# Designing a minibinder against a Paraburkholderia sigma factor domain protein

The target is an RNA polymerase sigma factor 70 region 4 type 2 domain-containing protein from Paraburkholderia.

Target sequence: MINQDSIAGIESLPRIWAFALRLTEQERDAERLVVQACRRFSAGDLSRGASRCLRPLHRFFSIMATLWLEEGYAQRYAQLRPLGGDCACAPGDSRERPATECIHCLLRHAVASLPDSQRVPMLLVLVEGLSYAEAGDVLGISKNEVAEIVAQGRAKVAGMLSKHRQYSGAWQSELC

Starting minibinder: MSKLEDYGGKVIEKLIINVIKANLDMGYTPEEIMKASEENIKDKKYLEYVKEIQDEYVKELKKSKKGKKK

All structures and binding outcomes here are predictions from computer models, not measurements.

## Along the binder's second helix

The first variant changes Lys14 to Arg and Tyr49 to Phe. Lys14, in helix 2, forms a salt bridge with the target's Glu31; Tyr49, in helix 4, has no steady contact. Computed binding goes up, and the pair becomes the baseline. Arg14 keeps the bridge, and its broad charged group may suit the carboxylate, though either replacement could be responsible.

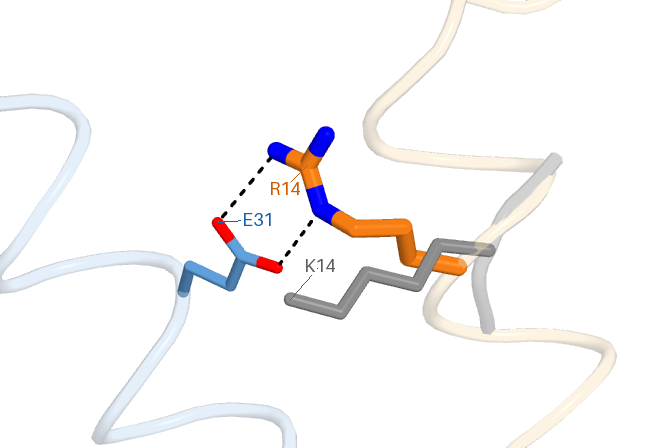
Lys14 to Arg beside the target's Glu31, with the old side chain gray, the new one orange and target residues blue. Throughout, dashed lines are the polar contacts of just the one model drawn; only those that persist from model to model count as bonds in the text.

Next come Arg14 to Asn and Leu15 to Arg. Arg14 pairs with the target's Glu31, while Leu15 rests against its Leu13 and Val34. Predicted affinity decreases sharply, so the baseline stays. The model cannot place this binder reliably, plausibly because it loses a salt bridge and pushes a charge into a greasy patch.

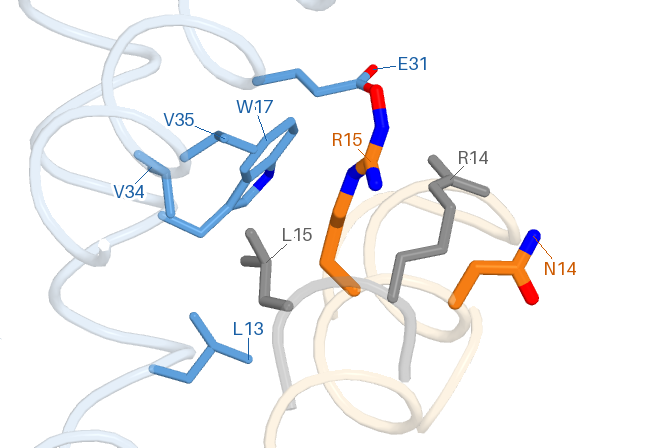
Leu15 to Arg and Arg14 to Asn, with the target's Leu13, Trp17, Glu31 and Val34.

Ile12 to Met is paired with Val19 to Ala. Ile12 touches the target's Trp17, and Val19 its Ile10 and Cys38. The combination is predicted to stabilize the complex and is adopted. Flexible Met12 reaches the target's Leu13 as well as Trp17, while Ala19 keeps only Ile10. The longer reach or the reduced bulk may help.

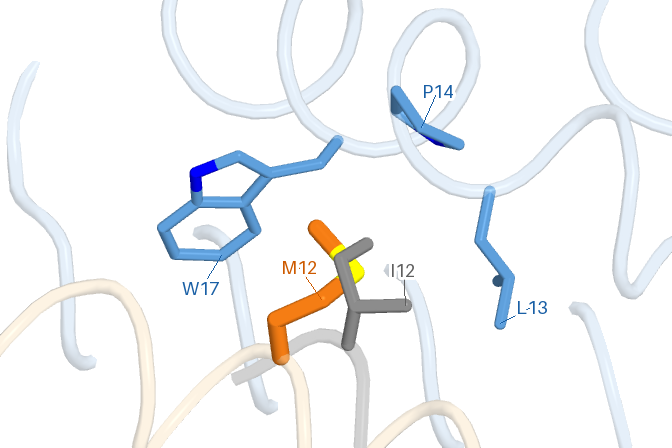
Ile12 to Met near the target's Leu13, Pro14 and Trp17.

Val11, which lies against the target's Trp17 and Glu31, changes to Ile, while the noncontacting Phe49 returns to Tyr. This variant ranks higher, and both replacements carry forward. Ile11 extends to the target's Glu27, and the binder's Asn23 gains a hydrogen bond to the backbone of target Ser6. Since Tyr49 still makes no steady contact, Ile11's extra carbon is the likelier cause.

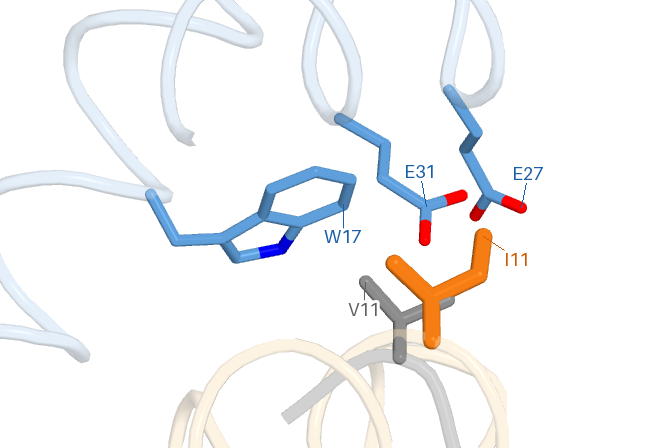
Val11 to Ile with the target's Trp17, Glu27 and Glu31.

## Helix 2 and the loops on either side

Ile11 to Leu comes with Tyr28 to Thr. Ile11 touches the target's Trp17, Glu27 and Glu31; Tyr28, in the loop after helix 2, leans on its Ile2. Computed binding drops steeply, and neither is kept. Leu11 loses Glu27, Thr28 has no steady partner, and the binder's Leu15 slips off Trp17. Altered branching and a missing ring may both loosen the packing.

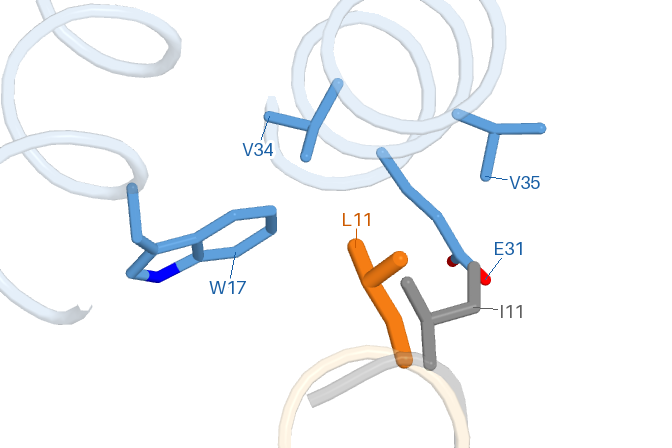
Ile11 to Leu, with the old binder overlaid on the new pose, near the target's Trp17, Glu31 and Val34.

Another variant takes Gly8, a loop residue without steady contacts, to Lys, and Tyr28, on the target's Ile2, to Phe. It is expected to hurt binding and is set aside. Lys8 finds no partner. Phe28 touches the target's Ile2, Ser6 and Ile7, but the binder's Ala36 loses Ile2. The missing hydroxyl may matter despite the ring's wider contact.

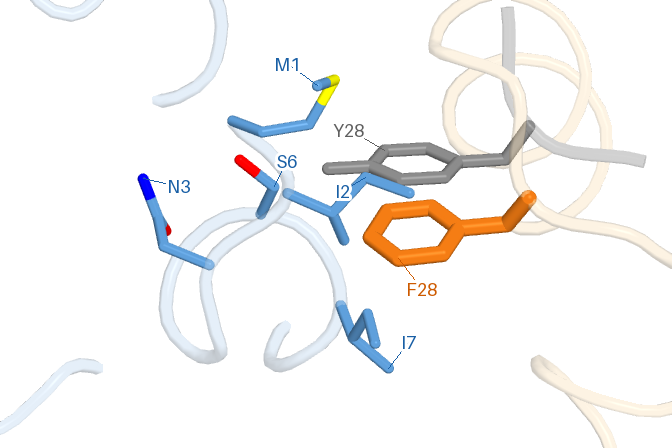
Tyr28 to Phe among the target's Ile2, Asn3, Ser6 and Ile7.

## The surface around the target's Ile10 and Leu13

Met12 to Ile is combined with Val50 to Ile. Met12 spans the target's Leu13 and Trp17, and Val50, in helix 4, meets its Ile10. Predicted affinity decreases, leaving the baseline unchanged. Ile50 gains no new partner, Ile12 loses Leu13, and the binder's Leu15 loses Trp17. Thinner packing could contribute, as could crowding at position 50.

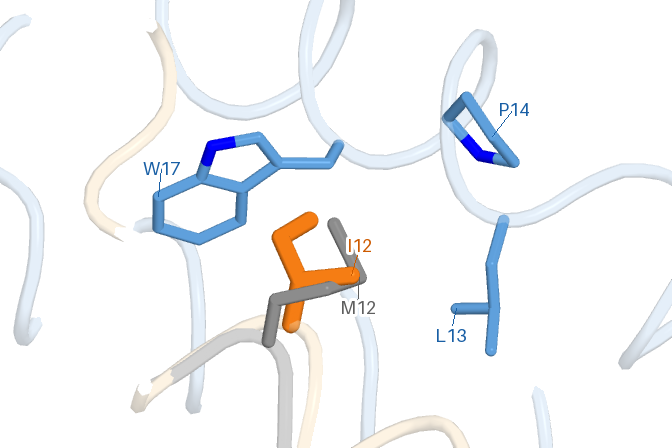
Met12 to Ile beside the target's Leu13, Pro14 and Trp17.

The next replacements are Ile33 to Met and Tyr46 to Trp. Ile33, in helix 3, only grazes the target's Ile2, Ile7 and Ile10. Tyr46, in helix 4, packs against target Ile10 and Pro14 and hydrogen bonds to Ile10's backbone. The variant ranks much lower and is dropped. Trp46 keeps that bond but shifts its packing from Ile10 to Leu13, Met33 has no steady contact, and the binder's Asn23 loses its backbone bond to Ser6. The larger ring may displace the binder.

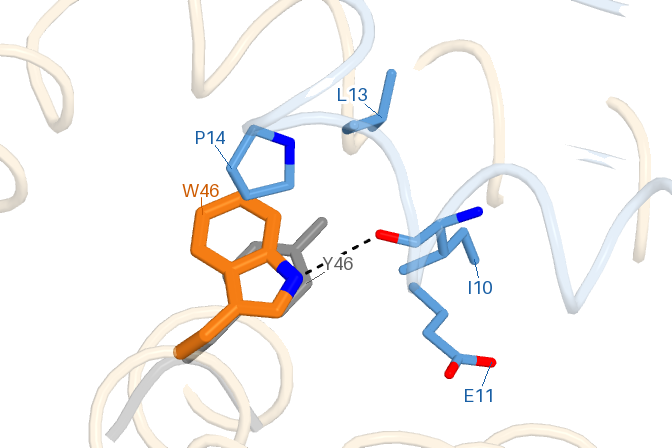
Tyr46 to Trp with the target's Ile10, Leu13 and Pro14.

Leu4, in helix 1 without steady target contact, becomes Met, and Leu15, nestled against the target's Leu13, Trp17 and Val34, becomes Phe. The pair is predicted to destabilize the complex considerably and is discarded. Met4 finds no partner. Phe15 keeps the same neighbors, but binder Ile11 loses Glu27 and binder Ala36 loses Ile2, suggesting that the ring is too bulky.

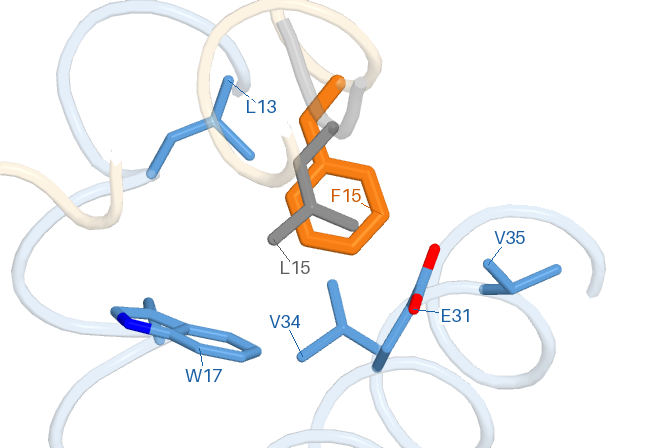
Leu15 to Phe among the target's Leu13, Trp17 and Val34.

The same two leucines, one free of the target and one in its hydrophobic patch, are varied again: Leu4 to Arg and Leu15 to Gln. Computed binding goes far down, so both leucines remain. No reliable pose emerges. As with Arg15, a polar group probably fits this patch poorly, although Arg4 may share the blame.

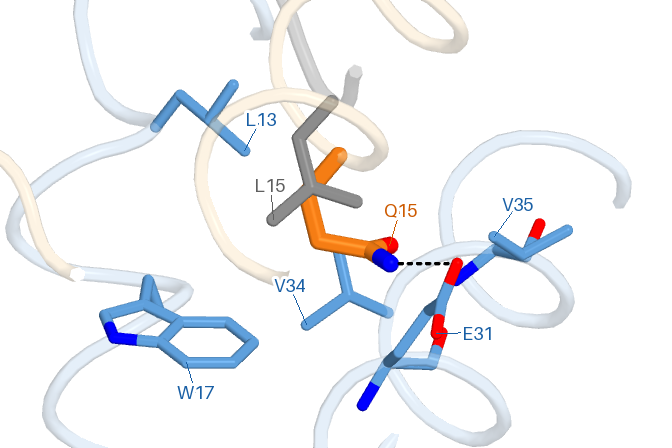
Leu15 to Gln near the target's Leu13, Trp17 and Val34.

## Near the target's Cys38 and amino terminus

Gly8 to Lys returns, now with Ala22 to Ile in helix 2. Neither original residue holds a steady target contact. Predicted affinity increases, making this the baseline. Ile22 reaches the target's Cys38, and the binder's Asn18 now touches its Val35. Lys8 again has no partner, so added hydrophobic packing from Ile22 is the more natural explanation.

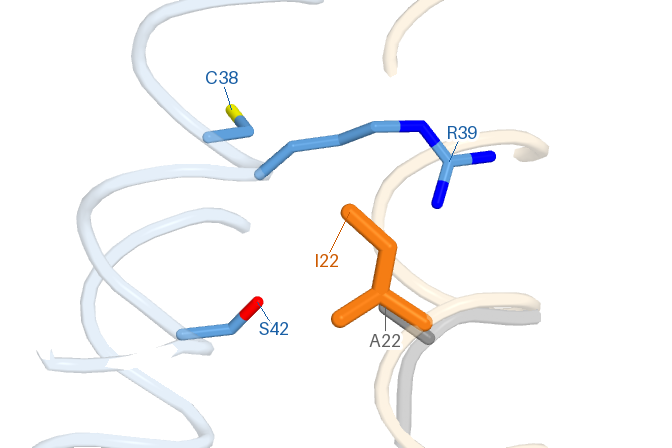
Ala22 to Ile beside the target's Cys38, Arg39 and Ser42.

Arg14 to Asn now accompanies Asn40 to Trp. Arg14 bridges to the target's Glu31, while Asn40, in helix 3, hydrogen bonds to its Gln4 and touches Ile7. This is expected to hurt binding badly and is not retained. Asn14 has no steady contact, Trp40 merely rests on Gln4, and the binder's Asn23 loses its backbone bond to Ser6. Losing these polar links together probably explains the decline.

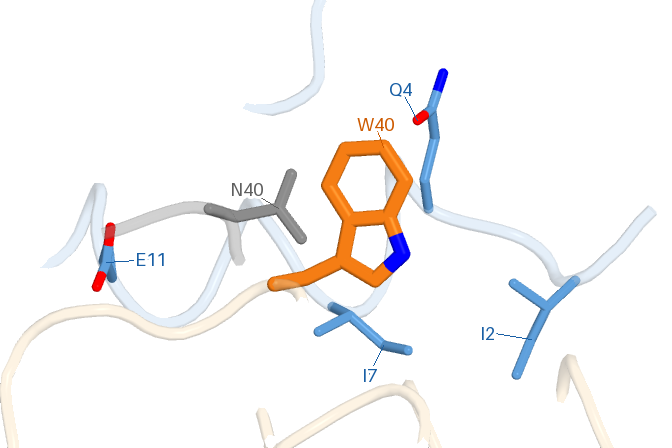
Asn40 to Trp near the target's Gln4, Ile7 and Glu11.

Met12 to Ile is tried with Tyr28 to His. Met12 covers the target's Leu13 and Trp17; in this baseline, Tyr28 touches its Ile2 and Ser6 and hydrogen bonds to its Asn3 backbone. Computed binding is about the same, and the baseline holds. Ile12 loses Leu13, while His28 keeps Ile2 and hydrogen bonds to Ser6. A polar ring may substitute for tyrosine, or the two effects may cancel.

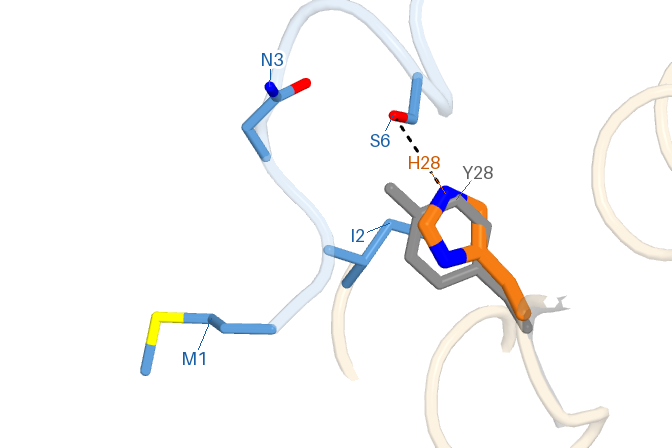
Tyr28 to His with the target's Ile2, Asn3 and Ser6.

## Around the target's Ile10, Glu11 and Leu13

Met12 to Ile next joins Ile16 to Met, both at helix 2 positions touching the target's Leu13. The variant ranks far lower and goes no further. Ile12 keeps Leu13 and Trp17 this time, and Met16 adds the target's Ile10. Elsewhere, binder Ile11 loses Glu27 and binder Asn23 trades its backbone bond to Ser6 for a side-chain one. Since the previous variant tolerated Ile12, Met16 is the stronger suspect, perhaps shifting the helix.

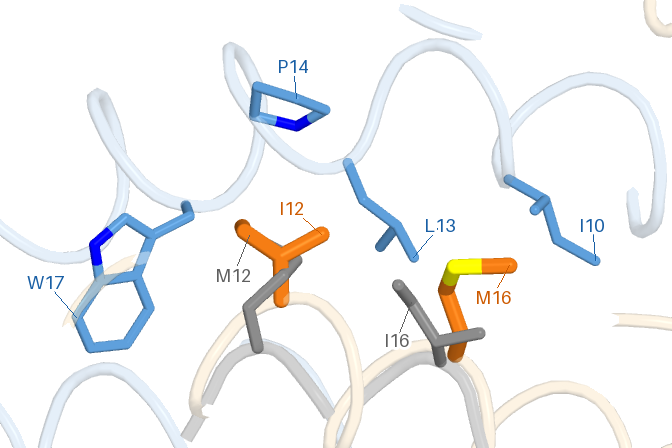
Met12 to Ile and Ile16 to Met, with the target's Ile10, Leu13 and Trp17.

Asn40 to Thr and Ile41 to His alter helix 3 and the following loop. Asn40 engages the target's Gln4 and Ile7, and Ile41 lies against its Glu11. Predicted affinity decreases, so both originals stay. Thr40 touches Glu11 instead, and His41 only brushes it. The lost Gln4 hydrogen bond and looser loop packing are plausible causes.

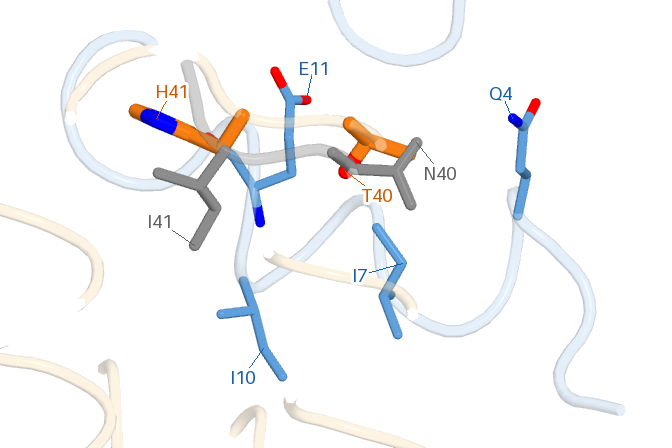
Asn40 to Thr and Ile41 to His, with the target's Gln4, Ile7 and Glu11.

Tyr7, in helix 1 against the target's Pro14, changes to Val, and Ala19, against its Ile10, to Glu. Computed binding goes down, and the baseline stands. Val7 touches the target's Trp17 instead, while Glu19 meets its Gly9, Ile10, Leu13 and Cys38. Burying a charge among these largely nonpolar neighbors may cost more than the extra packing returns.

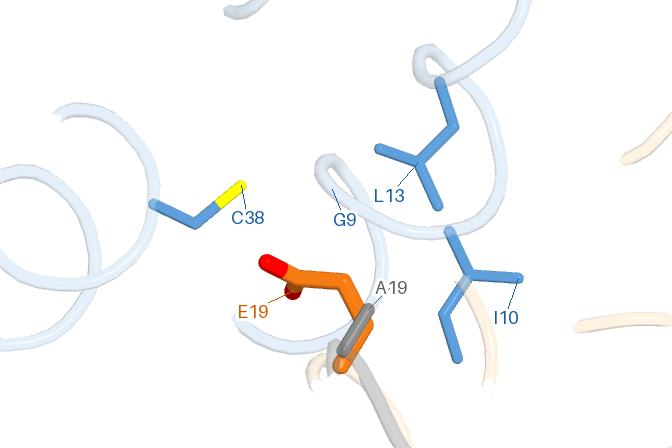
Ala19 to Glu among the target's Gly9, Ile10, Leu13 and Cys38.

## The whole interface

The best design carries Gly8 to Lys, Val11 to Ile, Ile12 to Met, Lys14 to Arg, Val19 to Ala and Ala22 to Ile. It ranks far higher than the start, with a confidently predicted interface.

Final minibinder: MSKLEDYKGKIMERLIINAIKINLDMGYTPEEIMKASEENIKDKKYLEYVKEIQDEYVKELKKSKKGKKK

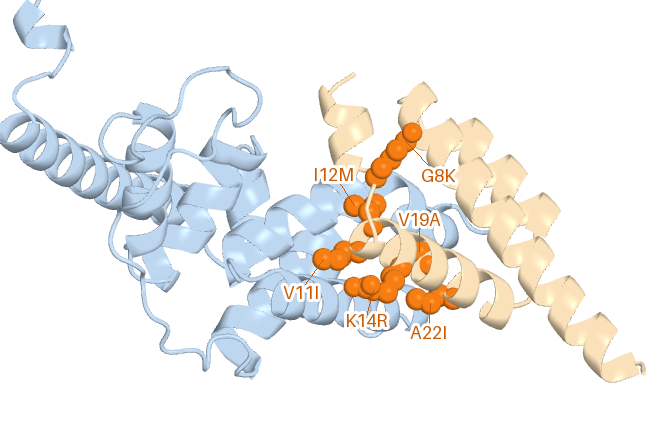
The final complex, with the target pale blue, the binder pale orange and side chains that differ from the start as orange spheres.

Replacements always came in pairs, so individual preferences remain inferences. The predictions favor a hydrophobic face on binder helix 2: Ile11, Met12, Leu15 and Ile16 over the target's Leu13, Trp17 and Val34, small Ala19 against its Ile10, and Ile22 reaching its Cys38.

Around that face, they favor a positive charge at binder position 14 for the target's Glu31, a polar ring at 28 beside its Ile2, and hydrogen bonds from binder Asn23, Asn40 and Tyr46 to target Ser6, Gln4 and Ile10, respectively.

They argue against polar or aromatic side chains at binder position 15, a charge at 19, methionine at 16 and tryptophan at 40 or 46. Touching more target residues is not enough: the modeled interface prefers side chains that add packing while leaving existing contacts in place.